Target: dihydrofolate reductase from Alphaproteobacteria: MTRIALVAAVARNGVIGRDGALAWKISDDLKRFREITLGKPVIMGRKTFESIGRPLPERINIVVTRRPGPIDGVLVAPSIEEALRLGFEAAAHLAADEVCIIGGAEIYALAMPVASRIYLTEVEAEVEGDTVFPAIDPLQWSRRPLGRAGRSSRNEHSAAFFVLDRR
Starting binder, a 76-residue minibinder: SRRRERYERLEESLKEVIRQLKQVLRKNRARRRRQRRRHHHHEYLSRRSVKTIRKVIRLLERMLARVERKLRRMAQ

Predicted structure:
Amino acid sequence: MTRIALVAAVARNGVIGRDGALAWKISDDLKRFREITLGKPVIMGRKTFESIGRPLPERINIVVTRRPGPIDGVLVAPSIEEALRLGFEAAAHLAADEVCIIGGAEIYALAMPVASRIYLTEVEAEVEGDTVFPAIDPLQWSRRPLGRAGRSSRNEHSAAFFVLDRR
Amino acid sequence: SRRRERYERLEESLKEVIRQLKQVLRKNRARRRRQRRRHHHHEYLSRRSVKTIRKVIRLLERMLARVERKLRRMAQ
């Protein structure tokens, strides 16, 4: 059974990025991101792909862009709807249980109405940034804690991990 | 076979996601009805979100039809 899931790290003030990149470095969140997404299709916008700089290894990468032409190592889709179609085909091929939406802000907003799960990292800081995560309605989404990461030499901020399921 | 199993998993997933998305639309309609009867505020889906959900349902239904045709051909 394959579901549509958002995977995001969000600061206390709703920020997810600055200048097209993450506003923090939290190594434990990166490890968790990899654990969640490994072996699954991942869907992202072009700005997020450019920020990562290369296809994420061991995942089928799908980039949403209206810019024509192929991109090496990724599947290209002109819309979220077509990206989801490619994602479901890829998930069946991989025997994956999720099609993962990994950002940025525009892609999260487009996918939120059709997602049934959010893997949410709450970064325990307020940071300056120009992109924010879409509002999450607590009446529509349940919420379970999944653990924490403390501040350390590798984690600029502490963070709490949650899974949210659509009611 | 592995190919048939792949299409069977895809069929099952598409059916369930379509069912879930249709349920999201049903719940949204129920919330709108309660709001008109002077109940407490509930957050509605925007018209854009409803449009997106409907587009995804139609696309997945077309995909499901193709998958079911492939499964029938594999069964000969």

No laboratory measurements stand behind what follows: the structures and the binding effects alike are computational predictions.

### Variant 1: R to K at position 9

This substitution, made in the starting design, underperformed in silico. The starting design therefore remained the working design, meaning the best so far, on which each new variant was built. R9 sat on the binder's first helix, where its side chain hydrogen-bonded to the backbone of the target's A92 and also lay against A95. K9 kept the positive charge but held no steady contact with the target. Lysine has fewer hydrogen-bonding groups than arginine, which may be why it did not hold on here.

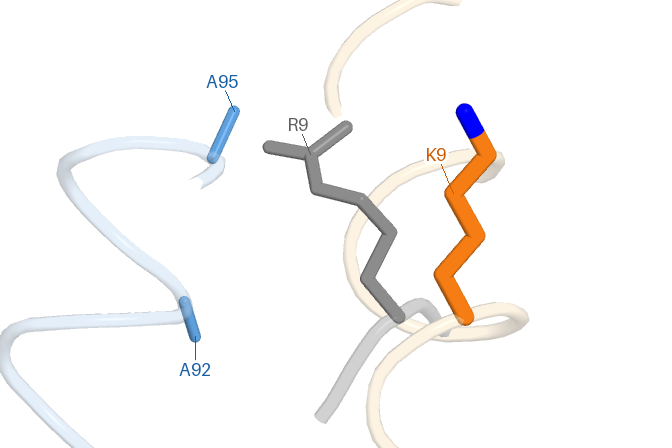
The R to K substitution at position 9, with the old side chain in gray, the new one in orange and target residues A92 and A95 in blue. The close-ups each come from a single predicted structure, whose polar contacts are dashed; the description keeps to bonds found in a majority of the models.

### Variant 2: R to K at position 9 and L to W at position 10

Together these substitutions underperformed the working design by a wide margin in silico. L10, next to R9 on the first helix, had rested against F88 and A92 on a target helix. The model of the double variant was too uncertain for its contacts to be read. Since R9K alone had cost less, the additional predicted loss came with L10W. Tryptophan is much larger than leucine, and it may simply have been too big for this spot.

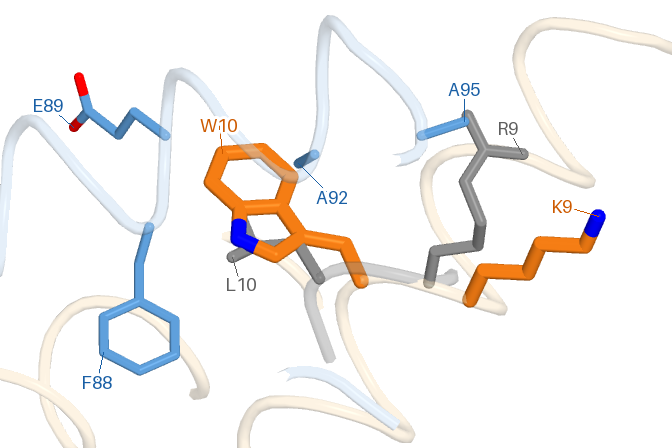
The substitutions R9K and L10W, with target residues F88, E89, A92 and A95.

### Variant 3: V to L at position 17

The leucine variant underperformed in silico, and the valine stayed. V17, further along the first helix, had touched the target's F88. L17 kept that contact and added one with I4, but two other binder residues, L14 and L60, lost their own contacts with F88. The likely reading is that one new hydrophobic contact did not repay the loss of two around the same phenylalanine.

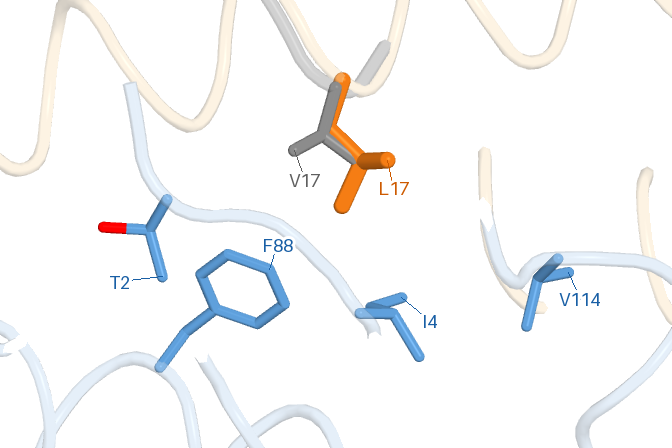
The V to L substitution at position 17, with target residues T2, I4, F88 and V114.

### Variant 4: Q to Y at position 20 and V to K at position 56

This pair underperformed by a wide margin in silico and was not kept. Q20, on the first helix, had made only marginal contact with the target's S116. V56, on the second helix, had nestled against L84 and V114, both hydrophobic. The prediction gave no dependable placement for either new side chain. A charged lysine is a poor match for greasy neighbors, which may have contributed, but the two changes were never separated.

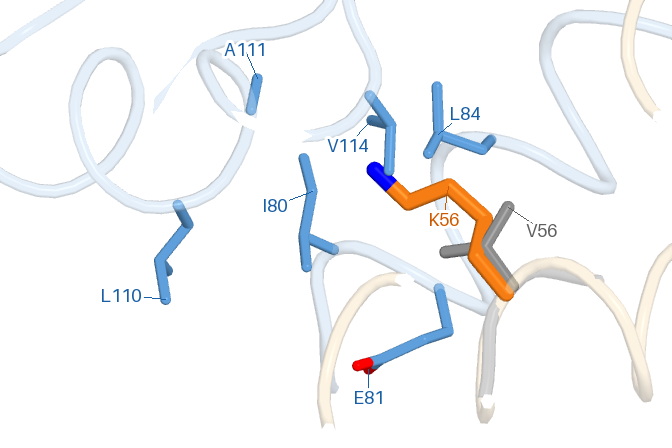
The V to K substitution at position 56, laid onto the earlier design's pose, with target residues I80, E81, L84, L110, A111 and V114.

### Variant 5: S to A at position 13

Alanine at this position underperformed serine in silico, so S13 stayed. This first-helix serine had hydrogen-bonded to T2 in a target loop, including to its backbone, and had lain against it as well. A13 made only glancing contact with T2 and F88. Alanine lacks the hydroxyl group that serine uses for hydrogen bonding, and that loss probably accounts for the result.

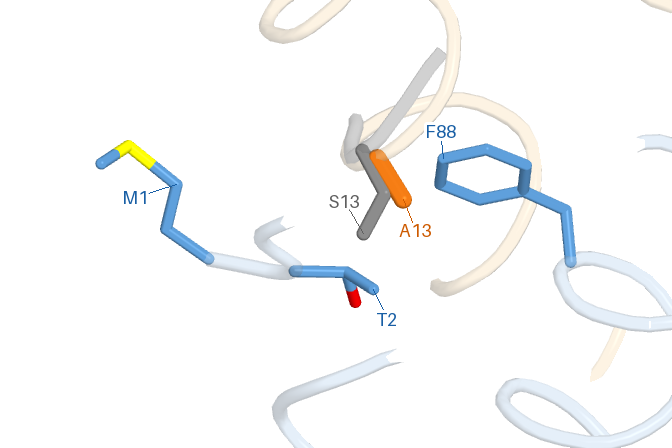
The S to A substitution at position 13, with target residues M1, T2 and F88.

### Variant 6: K to R at position 55

Arginine here outperformed lysine in silico, and K55R was carried into the working design. Position 55 is on the second helix, facing E81 on a target helix. K55 had rested against that glutamate; R55 did the same and also formed a salt bridge with it. Both side chains are positive, so charge alone does not separate them. The added salt bridge is the plausible reason for the gain.

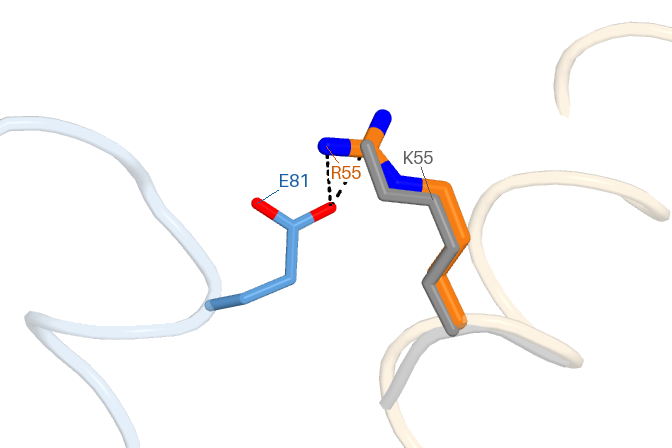
The K to R substitution at position 55, with target residue E81.

### Variant 7: L to K at position 21 and I to P at position 53

The double variant underperformed by a wide margin in silico, and both original residues stayed. L21, on the first helix, had touched V114, while I53, on the second, had touched P113. Neither replacement could be placed with confidence. Proline tends to disrupt a helix, and lysine sets a charge beside a hydrophobic valine. Either could have done the damage, and this variant cannot say which.

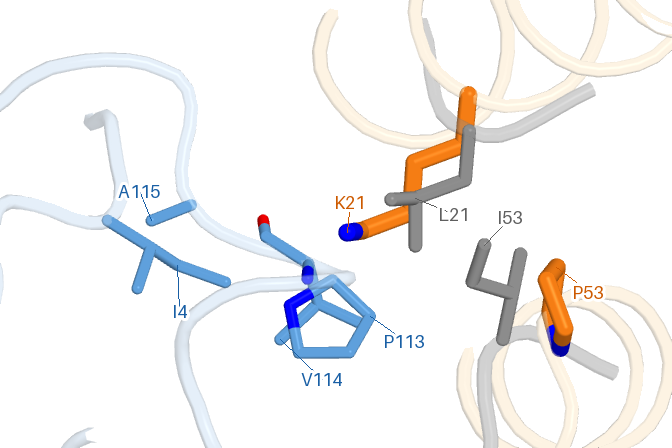
The substitutions L21K and I53P, laid onto the earlier design's pose, with target residues I4, P113, V114 and A115.

### Variant 8: E to D at position 12 and R to F at position 55

These two changes underperformed by a wide margin in silico, leaving the working design as it was. E12, on the first helix, had only brushed the target's M1. R55 was the second-helix arginine that paired with E81. The predicted complex was no longer reliable enough to show new contacts. Phenylalanine has no charge with which to answer E81, a reasonable suspect, though E12D was changed at the same time.

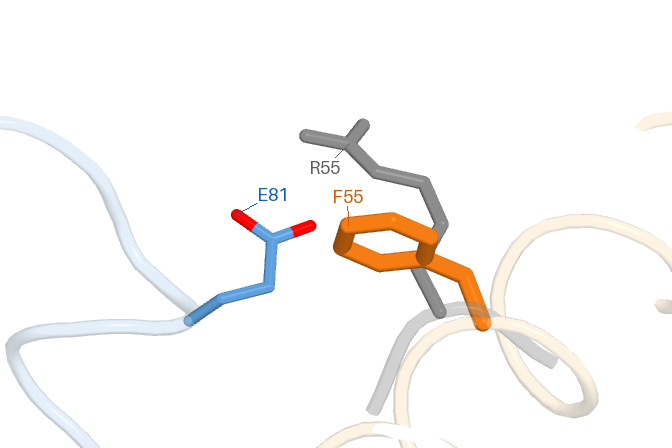
The R to F substitution at position 55, with target residue E81.

### Variant 9: R to E at position 31

This charge reversal outperformed the working design in silico, and E31 was carried forward. R31 lay near the end of the first helix and had made only slight contact with Q140 in a target loop. E31 had no steady contact at all. Elsewhere, the backbone of the binder's Y44 gained a hydrogen bond to Q140. Position 31 sits in an arginine-rich stretch, so a negative charge may have eased repulsion within the binder, but the contacts do not establish this.

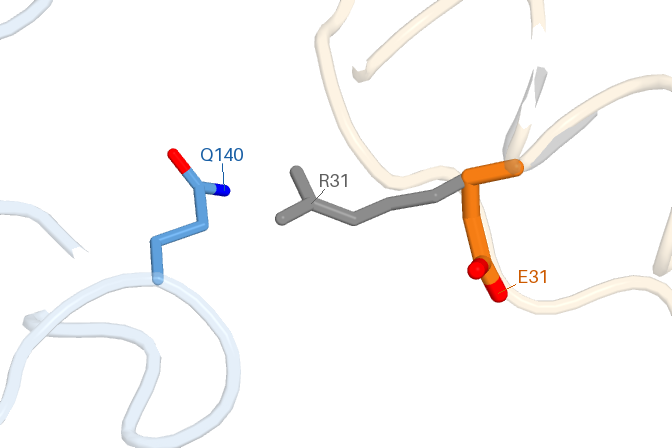
The R to E substitution at position 31, with target residue Q140.

### Variant 10: R to A at position 19

In silico, this variant performed about the same as the working design, which kept R19. Neither the first-helix arginine nor the alanine that replaced it had a steady contact with the target. With nothing at the interface to lose, a flat result is what one would expect.

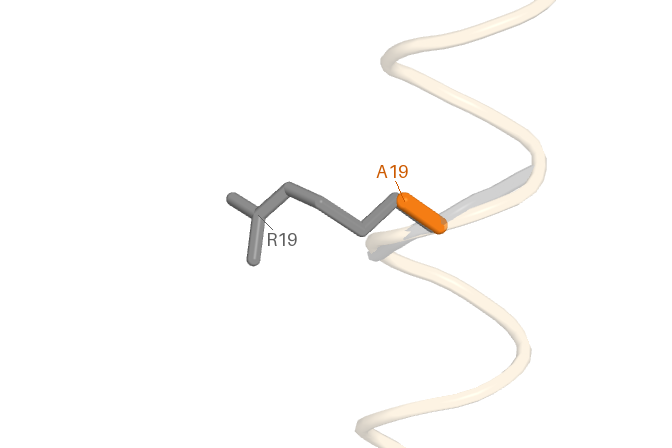
The R to A substitution at position 19, where no target residue is close enough to be drawn.

### Variant 11: I to F at position 53 and M to Q at position 63

Made together, these substitutions underperformed by a wide margin in silico, and neither was kept. Both positions are on the second helix: I53 had rested against P113, and M63 against R85 and E89. No trustworthy pose emerged for the new side chains. Phenylalanine is bulkier than isoleucine, and glutamine is more polar than methionine. One or both may have been unwelcome, but the pair leaves that unresolved.

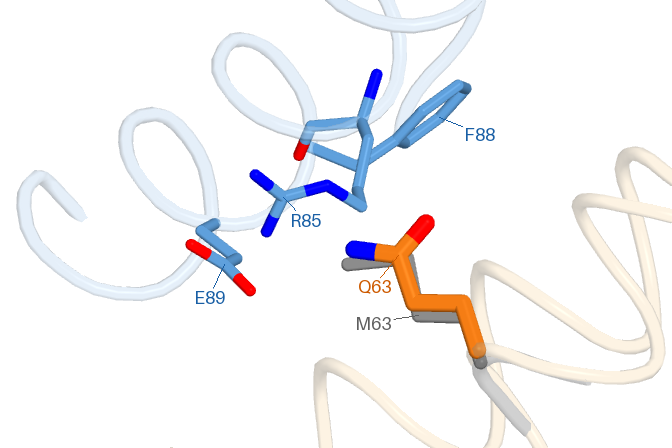
The M to Q substitution at position 63, laid onto the earlier design's pose, with target residues R85, F88 and E89.

### Variant 12: K to A at position 27

The loss of this lysine made the variant underperform by a wide margin in silico, so K27 stayed. Its side chain, on the first helix, had hydrogen-bonded to the backbone of R167 in a target loop. A27 had no steady contact. M63 picked up a contact with F88, which evidently did not compensate. Alanine's side chain cannot form hydrogen bonds, and as the only substitution made, it points to K27 as important to the prediction.

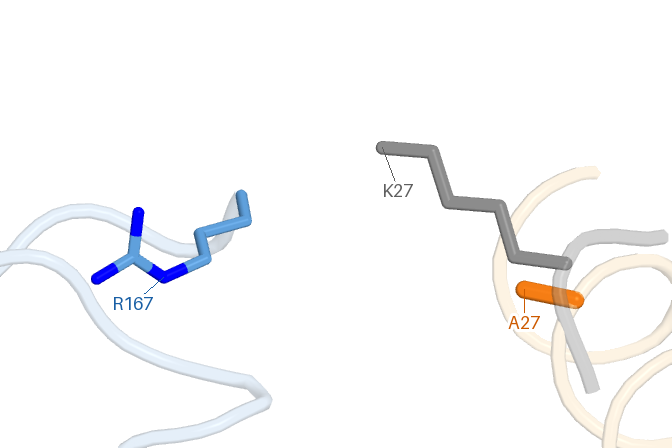
The K to A substitution at position 27, with target residue R167.

### Variant 13: R to N at position 55 and L to W at position 60

This combination underperformed by a wide margin in silico and was set aside. On the second helix, R55 had held its salt bridge with E81, and L60 had packed against F88. The altered complex was not predicted with enough confidence to trace either new residue. Asparagine is neutral and cannot replace the salt bridge, which may explain part of the loss. The much larger tryptophan is an equally open possibility.

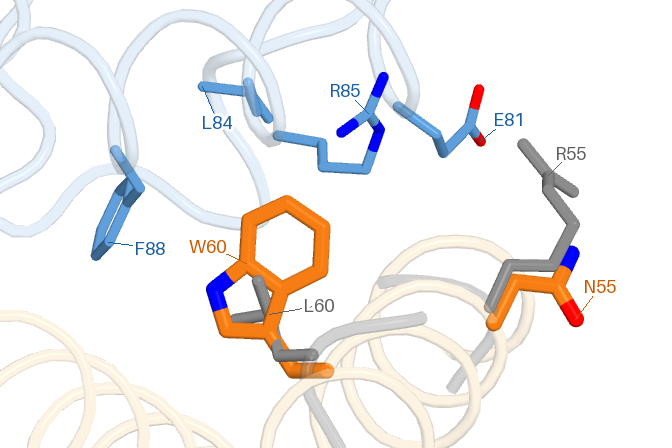
The substitutions R55N and L60W, with target residues E81, L84, R85 and F88.

### Variant 14: R to Y at position 6 and I to V at position 53

The pair outperformed the working design in silico, and both substitutions were carried forward. Near the start of the first helix, R6 had lain against A92 and H93; Y6 touched the same two residues. On the second helix, V53 kept the contact with P113 and added one with V114. Tyrosine's aromatic ring may suit the neighboring histidine, but the gain belongs to the pair, since neither change was tried alone.

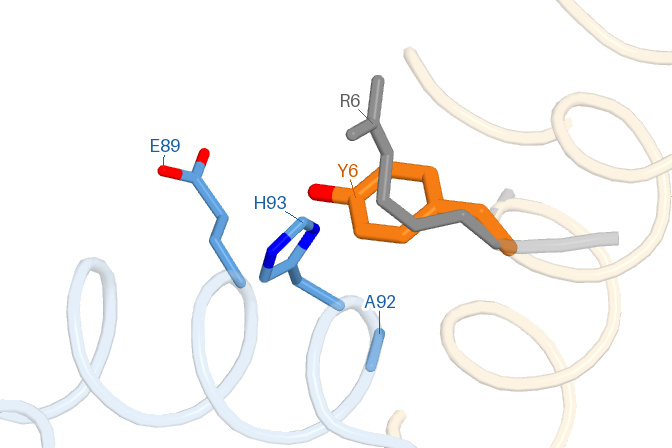
The R to Y substitution at position 6, with target residues E89, A92 and H93.

### Variant 15: V to E at position 17

Glutamate here performed about the same as valine in silico, and V17 was retained. V17 had touched F88; E17 touched both F88 and I4. Around it, S13 gained contact with F88 but no longer packed against T2, and V24 lost its contact with R166 on a target strand. These gains and losses may roughly have offset one another. Unlike the leucine variant at this position, this one left the F88 contacts of L14 and L60 in place.

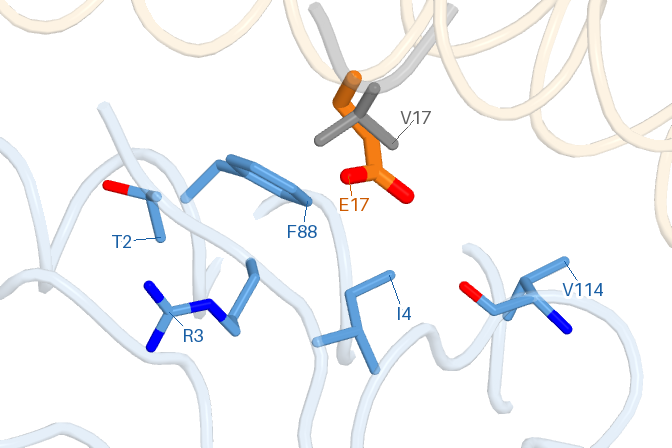
The V to E substitution at position 17, with target residues T2, R3, I4, F88 and V114.

### Variant 16: L to F at position 10

Phenylalanine underperformed leucine in silico, so L10 stayed. F10 still met F88 and A92 and even added E89. The cost appeared nearby: S13 lost its hydrogen bond to the backbone of T2 and its packing there, and L59 lost its contact with E81. The larger aromatic side chain may have disturbed its surroundings, in keeping with the poor showing of tryptophan at the same position.

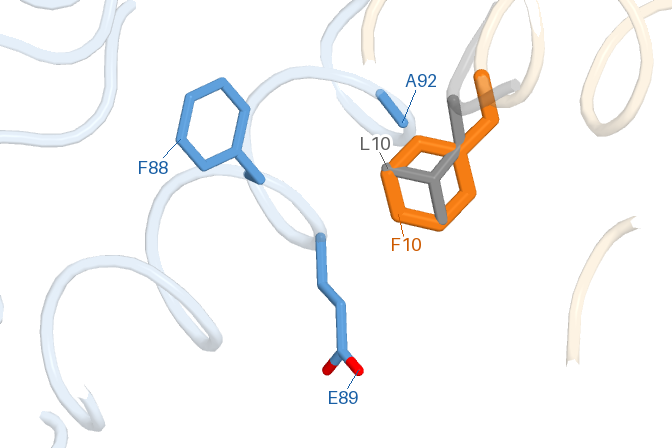
The L to F substitution at position 10, with target residues F88, E89 and A92.

### Variant 17: Q to E at position 20 and L to V at position 59

Together, these substitutions outperformed the working design in silico, and both were kept. E20 still only grazed S116, as Q20 had. V59, on the second helix, touched E81 and R85, just as L59 had. The differences lay elsewhere: S13 and M63 each gained contact with F88, and V56 gained contact with E81. Those additions may explain the improvement, but they cannot be assigned to either substitution.

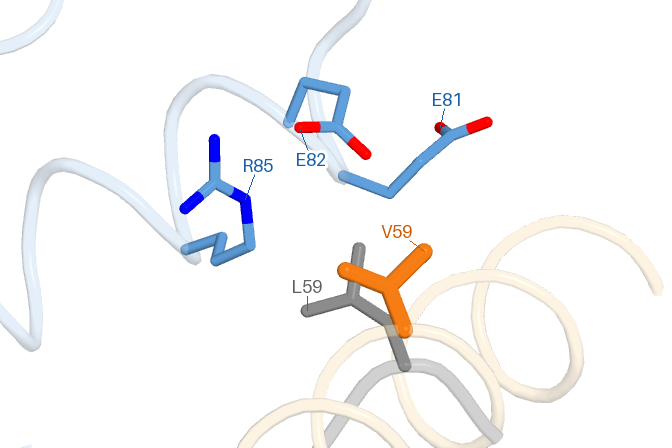
The L to V substitution at position 59, with target residues E81, E82 and R85.

### The overall best design

The best design was the one that emerged from variant 17. It carried R6Y, Q20E, R31E, I53V, K55R and L59V, and it outperformed the starting design by a wide margin in silico.

Final binder: SRRREYYERLEESLKEVIRELKQVLRKNRAERRRQRRRHHHHEYLSRRSVKTVRRVIRVLERMLARVERKLRRMAQ

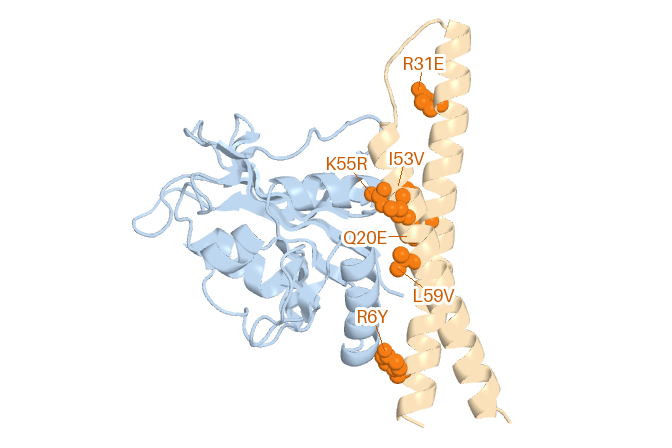
The whole final complex, with the target in pale blue, the binder in pale orange and the side chains that differ from the start as orange spheres.

### What this target wants from a binder

The predictions favored two binder helices closing around the target's F88, with hydrophobic side chains at positions 10, 14, 17, 60 and 63. Position 10 favored leucine over larger aromatic residues. Position 17 was less strict: glutamate matched valine, while leucine did worse. Along the edge near P113 and V114, positions 21, 53 and 56 carried hydrophobic contacts. Valine at 53 was part of a gain, whereas proline and phenylalanine there appeared only in pairs that failed badly in silico.

Polar contacts needed particular partners. The predictions favored arginine at 9 for the backbone of A92, serine at 13 for T2, and lysine at 27 for the backbone of R167. They favored arginine at 55 to pair with E81; the uncharged replacements fared badly, though always alongside a second change. Tyrosine at 6, against A92 and H93, and valine at 59, against E81 and R85, also came from successful pairs, so their separate worth remains uncertain.

What the predictions advised against was trimming away a side chain that makes a hydrogen bond, or forcing extra bulk in at position 10. Charge placed against the hydrophobic patch near V114 is also suspect, though it was tested only in pairs. Away from the main contacts there was more freedom: position 19 accepted alanine without noticeable change, and position 31 favored glutamate over arginine for reasons the contacts only partly reveal.